# Designing a minibinder for a bacterial N-acetylase

A lone tryptophan on a β-strand stands out among the residues lining this site on a bacterial acetyltransferase, a ribosomal protein N-acetylase. The binder is a 73-residue miniprotein with three helices and a C-terminal tail.

Target sequence: MNNAPILFESDRLLFREFTPEDARGMFELNLAPEVLKFTGDAPFNSIDEARSFITNYTQYQDRGYGRWTVLLKDTNEYLGWCGLKYIPEYMDIDLGYRFLRKYWGQGMATEASKATLSYGFNHLNMDRIVGRAHVDNHASIRVLEKAGLSFEKEMEYDIGPTVQYVKLK

Starting binder: SAMQDFLQELRAEATGENMRETMYRRLSEYLAEVEAGEDGRLDEKERKRAIRRLRRMLIAVEAGNNDLPFDLV

Predicted starting complex, target first:
């Protein structure tokens, strides 16, 4: 029972806005310590809290983009999210993703990141997209590199020592 | 951690039509507490990191982002 239209797709993946039906997947995604290791985020206290987060998420209306639910095309299974977020402190647009542990090691993050970048540059007419990862998050750095972003600078961020990568249109 | 506990409390409290005002108030109050060194759960490295994050979150709230307290980084 999914009422949000598919916004874009890749070979294996479908992308759409968050819906309340995603609450269980969102809750489960953010329970795993290994998923949250480099994020600085806290787990949700319940599925209802996750649903409340989804219903309070206004970025699509406010900015025309946000984080998007990622589904497996063949089975419609919830994988996690990938998307674009405006960061007011740095006045830039940040690519990010978070996937259930059982889908790691299958190129999903790279595929999702590439599709999201294409959507941002070509459909949303963005000029510049950054990606940030803790210096020890080697898997995330490799995803950024494979998705076509290039190293820009080191910086300090909420998660500690961080590398910033960039892709221009 | 102290930041995770704070963020969970904030998410539970900052709901409904006053959500942005609640986020701004609670973030400002905790930032002042941390800057004053009043959270004994934080060592100096943790304290500096918490200040940086709280200030970034306040800027985000002022700019109209309301996906706090879940940063989705």
């Amino acid at each position: 029972m999914n009422n949000a239209p598919i916004l874009f797709e890749s070979d294996r993946l479908l992308f759409r806005e968050f819906t309340p039906e995603d609450a269980r997947g969102m809750f489960e995604l953010n329970l795993a310590p290994e998923v949250l290791k480099f994020t600085g985020d806290a787990p949700f206290n319940s599925i209802d809290e996750a649903r409340s987060f989804i219903t309070n998420y206004t970025q699509y209306q406010d900015r025309g983009y946000g984080r998007w639910t990622v589904l497996l095309k063949d089975t419609n299974e919830y994988l996690g999210w990938c998307g674009l977020k405006y960061i007011p402190e740095y006045m830039d647009i940040d690519l990010g993703y978070r996937f259930l542990r059982k889908y790691w090691g299958q190129g999903m993050a790279t595929e999702a990141s590439k599709a999201t970048l294409s959507y941002g540059f070509n459909h949303l007419n963005m000029d510049r997209i950054v990606g940030r990862a803790h210096v020890d998050n080697h898997a995330s750095i490799r995803v950024l590199e494979k998705a076509g972003l290039s190293f820009e600078k080191e910086m300090e961020y909420d998660i500690g020592p961080t590398v910033q990568y960039v892709k221009l249109k | 951690s102290a930041m995770q506990d704070f963020l969970q409390e904030l998410r539970a409290e900052a709901t409904g039509e006053n959500m942005r005002e609640t986020m701004y108030r609670r973030l400002s109050e905790y930032l002042a507490e941390v800057e004053a060194g009043e959270d004994g759960r934080l060592d100096e490295k943790e304290r500096k990191r918490a200040i940086r994050r709280l200030r970034r979150m306040l800027i985000a709230v002022e700019a109209g982002n309301n996906d706090l307290p879940f940063d989705l980084v």

All structures and outcomes here come from computation, and no affinity has been measured. Each design introduces one or more swaps into the current lead, initially the starting binder, and is compared with that lead.

## 1. D67→E

With D67→E in the binder's tail, the modelled interface probably deteriorates. The aspartate lies against target F53 and Y57 and forms a salt bridge with target K85. Glutamate keeps the charge but adds a methylene group, which may misplace the carboxylate. The variant cannot be positioned reliably, so this remains conjecture. D67 stays.

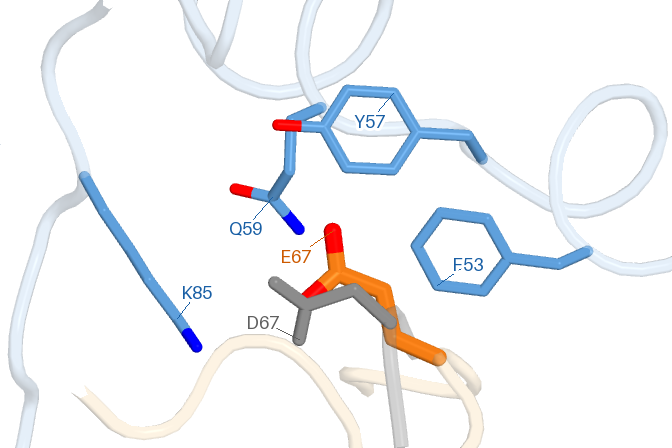
D67→E near target F53, Y57 and K85, with the old side chain in gray, the new one in orange and target residues in blue. Throughout, dashed lines are the polar contacts of just the one model drawn; the text follows the consensus of the predictions, so the two can differ.

## 2. P69→Q

The tail swap P69→Q improves the modelled interface. Proline makes no consistent contact, whereas glutamine rests against target D41 and hydrogen-bonds through its backbone to target K85. Binder D67 and F70 also gain backbone hydrogen bonds, to target K85 and D41 respectively. Removing the proline ring plausibly lets the tail settle into the site. This design becomes the current lead.

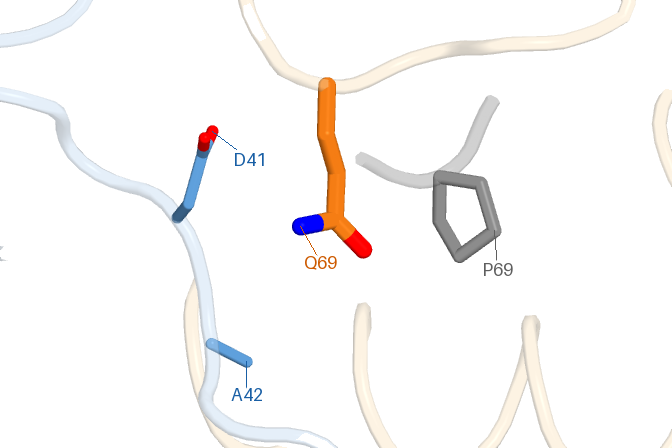
P69→Q beside target D41 and A42, with the old binder laid onto the new pose.

## 3. R53→K

R53→K, in the binder's third helix, is expected to give a weaker binder. Arginine forms salt bridges with target D41 and D158 and hydrogen-bonds to the backbone of target G40. Lysine keeps that hydrogen bond and the D158 bridge but loses D41. The broad guanidinium group seems better able to span both acids than a compact ammonium group. Arginine is retained.

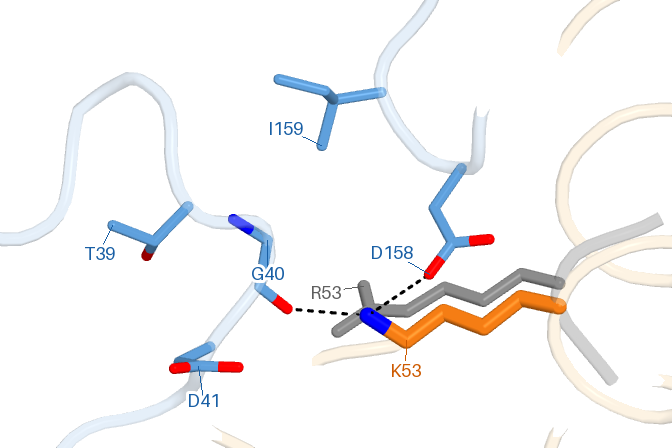
R53→K among target G40, D41 and D158.

## 4. L7→Q

When the first helix receives L7→Q, the modelled interface improves. Leucine only grazes target G40 and A42. Glutamine lies against target D41 and hydrogen-bonds to it and to the backbone of target A42. This loop offers polar partners that an amide can use and a hydrocarbon cannot, which likely explains the gain. Q7 joins the current lead.

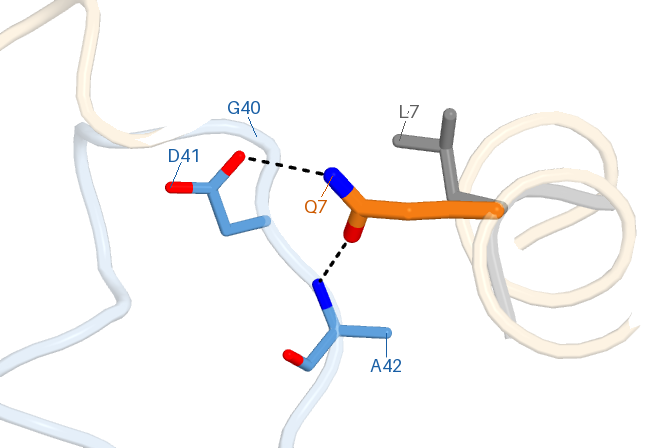
L7→Q next to target G40, D41 and A42.

## 5. N66→K

The design carrying N66→K in the tail is expected to be a much weaker binder. Asparagine hydrogen-bonds to target T58 and the backbone of target N56. With lysine, no dependable pose emerges. A long, charged chain may be unable to replace these close-range amide bonds, and the swap is dropped.

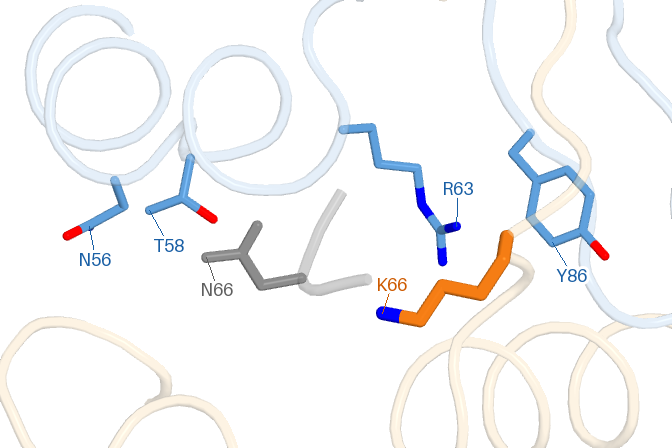
N66→K near target N56, T58 and R63, with the variant laid onto the earlier design's pose.

## 6. R20→I + R56→Y + N66→A

Under R20→I + R56→Y + N66→A, the modelled interface deteriorates sharply. In the current lead, R20 in the second helix pairs with target D62, while R56 in the third pairs with target D158 and leans on target E89 and Y157. The replacements can form neither these salt bridges nor the side-chain hydrogen bonds of N66. The binder's placement becomes uncertain, and no single swap can be blamed. None is kept.

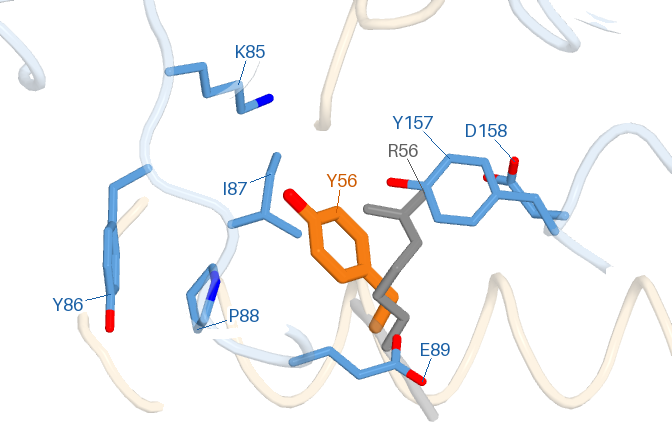
R56→Y near target E89, Y157 and D158.

## 7. Q4→V + N65→Q + L72→T

Q4→V + N65→Q + L72→T is expected to make a stronger binder. In the first helix, V4 keeps contact with target A42 but gives up target D41. In the tail, Q65 still meets target P88 and the backbone of Y86, without asparagine's hydrogen bonds to target Q59 and R63. T72 touches only target Y157, where leucine also reaches target T39, R132 and I159.

Meanwhile, binder Q7 trades its hydrogen bond with target D41 for one with the G40 backbone. A better fit of neighbouring residues may outweigh the losses, but this design cannot apportion credit. All three swaps enter the current lead.

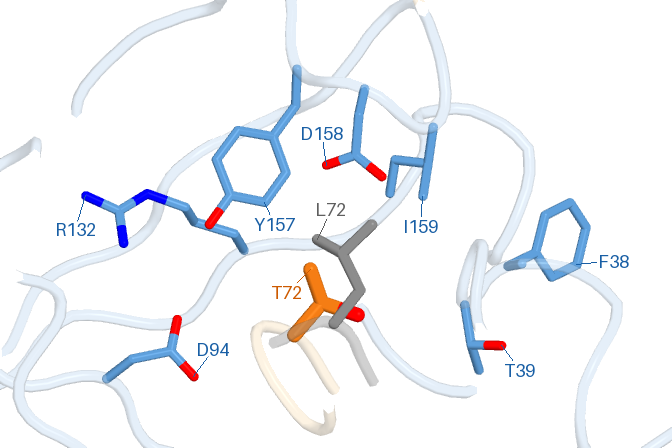
L72→T among target T39, R132, Y157 and I159.

## 8. T72→L

With the reversal T72→L, the modelled interface deteriorates. Leucine regains target R132 and I159 and adds a backbone hydrogen bond to target R98, while binder D71 loses contact with target I87. The contacts do not readily explain the result, although the comparison supports the smaller, polar threonine in its own right. T72 stays.

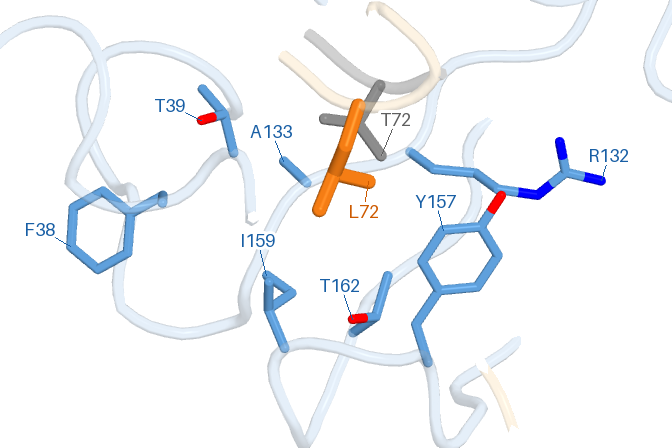
T72→L near target R132, Y157 and I159.

## 9. V4→Q

A weaker binder is expected from the reversal V4→Q. Glutamine recovers its contact and backbone hydrogen bond with target D41. However, binder Q7 switches its hydrogen bond from target G40 back to D41, and binder Q8 no longer nestles against target N45. The longer side chain may disturb how the first helix meets this loop. Valine is retained.

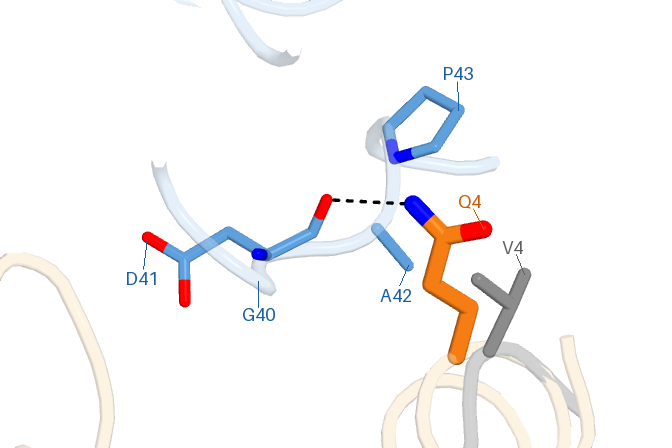
V4→Q beside target D41 and A42.

## 10. F70→E

F70→E, in the tail, makes the modelled interface deteriorate severely. The phenylalanine ring occupies a pocket formed by target F18, M26, F53, R67, R98 and the tryptophan, W81. Glutamate abandons these contacts for a salt bridge with target K85, and binder D71 loses its own bridge to that lysine. An exchanged ion pair seems poor compensation for emptying a largely hydrophobic pocket. The swap is rejected.

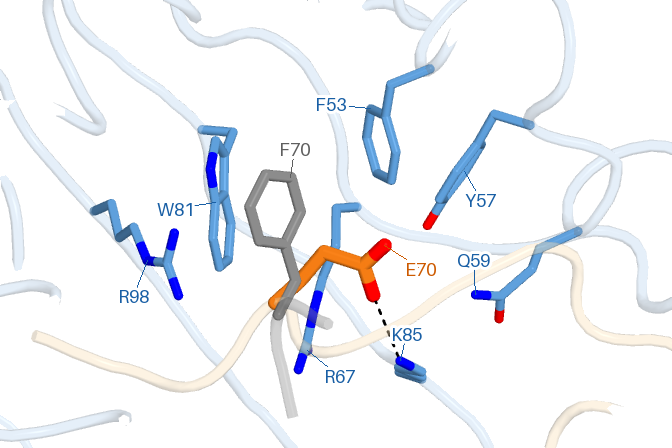
F70→E with target F53, R67, W81, K85 and R98.

## 11. Q69→K

The tail swap Q69→K yields what is expected to be a far weaker binder. Lysine preserves glutamine's contacts with target D41, F53 and K85, adding target F44 and a hydrogen bond to the A42 backbone. Binder Q7, however, loses its own bond to that backbone and its contact with D41. Competition with Q7, or a positive charge placed near aromatic rings and target K85, could account for the cost. Q69 stays.

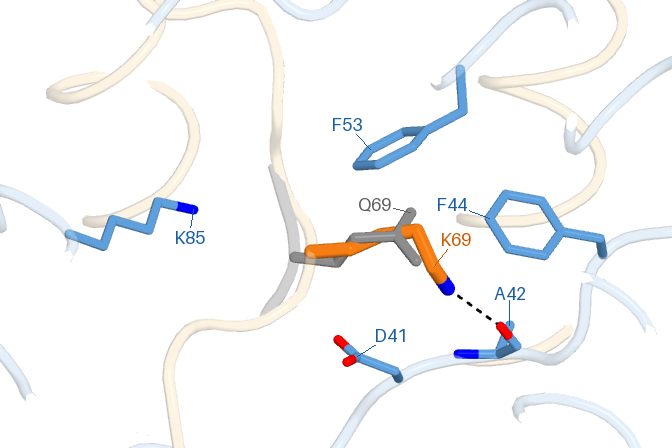
Q69→K among target D41, A42, F44, F53 and K85.

## 12. V4→Q + F70→E + T72→L

For V4→Q + F70→E + T72→L, the modelled interface deteriorates. Q4 again reaches target D41, and L72 spreads across target T39, R132, Y157 and I159. E70 lies outside the aromatic pocket, against target Y157 and close to the like charge of target D158. Each swap is unfavourable alone, yet together they cost less than F70→E does by itself, for reasons the contacts leave unclear. The current lead is unchanged.

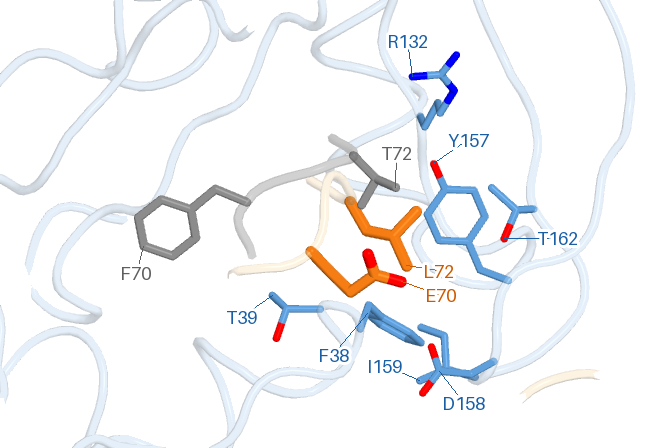
F70→E and T72→L near target R132, Y157, D158 and I159, with the old binder laid onto the new pose.

## 13. D67→Q

D67→Q is expected to produce a weaker binder. Glutamine keeps the tail against target F53 and Y57 and preserves the backbone hydrogen bond to target K85, but it cannot form the salt bridge. Taken with the probable setback for glutamate, this suggests that both negative charge and short reach matter here. Aspartate remains.

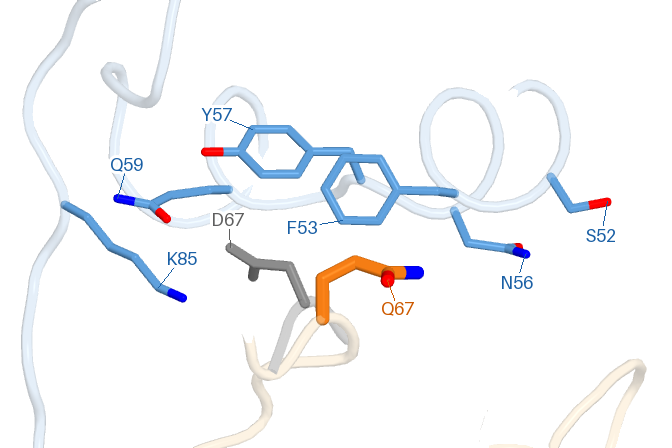
D67→Q near target F53, Y57 and K85.

## 14. V4→L

The modelled interface deteriorates with V4→L in the first helix. Leucine touches target D41 as well as A42, while binder R52 loses contact with target D158. Leucine and glutamine differ in polarity, but both extend to D41 and both fare worse than valine, so compactness may matter more than hydrophobicity. V4 is kept.

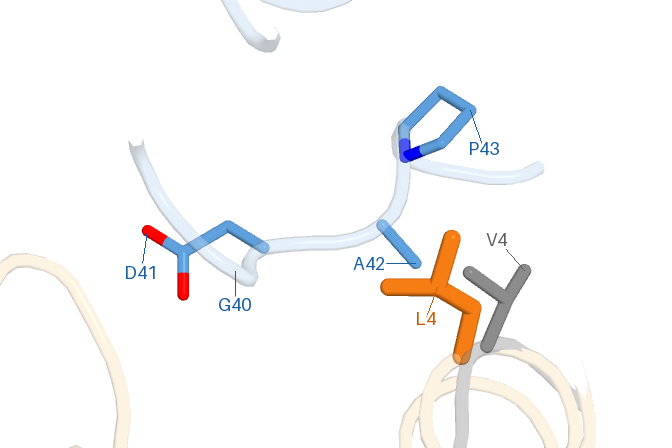
V4→L beside target D41 and A42.

## 15. Q7→D

After Q7→D in the first helix, the design is expected to be a much weaker binder. Glutamine lies along target D41 and A42 and hydrogen-bonds to the backbones of target G40 and A42. Aspartate hardly reaches the loop. It is shorter, cannot donate a side-chain hydrogen bond and may be repelled by target D41. Like the leucine comparison, this points to a need for a long, neutral hydrogen-bond donor. The swap is discarded.

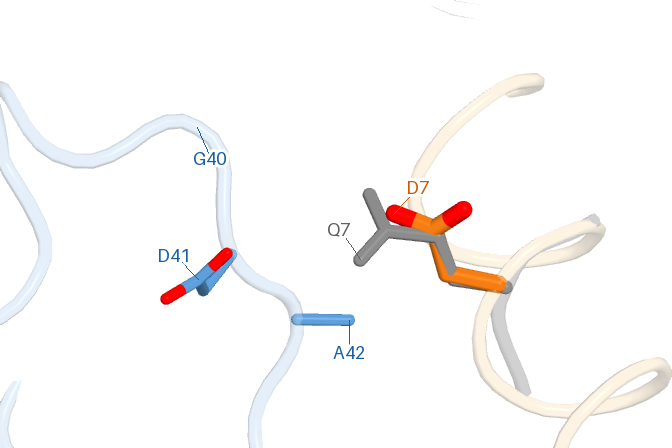
Q7→D next to target G40, D41 and A42.

## What this target wants from a binder

The best is design 7, which differs from the start by Q4→V + L7→Q + N65→Q + P69→Q + L72→T. Its interface is predicted with confidence, and it is expected to be a far stronger binder than the starting sequence.

Final binder: SAMVDFQQELRAEATGENMRETMYRRLSEYLAEVEAGEDGRLDEKERKRAIRRLRRMLIAVEAGQNDLQFDTV

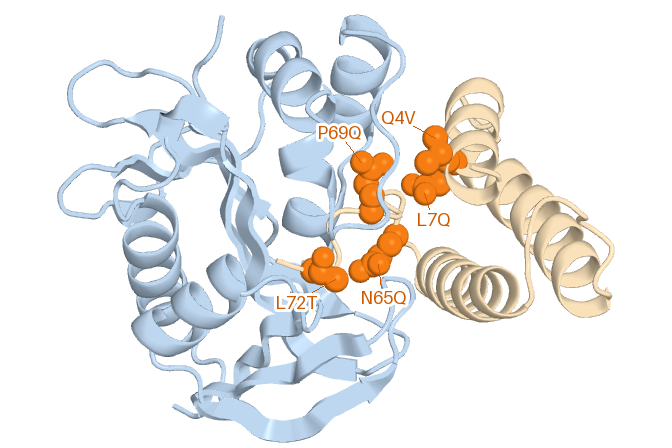
The final complex, with the target in pale blue, the binder in pale orange and side chains that differ from the start as orange spheres.

In the binder's tail, the predictions favor an aromatic ring at position 70, filling the pocket around target W81. Around it they favor asparagine at 66, a short acid at 67 to pair with target K85, neutral glutamine at 69 and a small threonine at 72. The contribution of Q65 is never isolated.

In the first helix, they favor compact valine at 4 and glutamine at 7, which bonds to the backbone of the target's G40–A42 loop. In the third, they favor arginine at 53, spanning target D41 and D158. Binder R11, R56 and D71 also form salt bridges in the model, with target E49, D158 and K85 respectively, although none is tested alone.

The predictions argue against acids at 7 or 70, lysine at 53, 66 or 69, proline at 69 and larger side chains at 4 or 72. Extra contacts are no guarantee of a gain on this target, so each side chain is best judged together with its effect on its neighbours.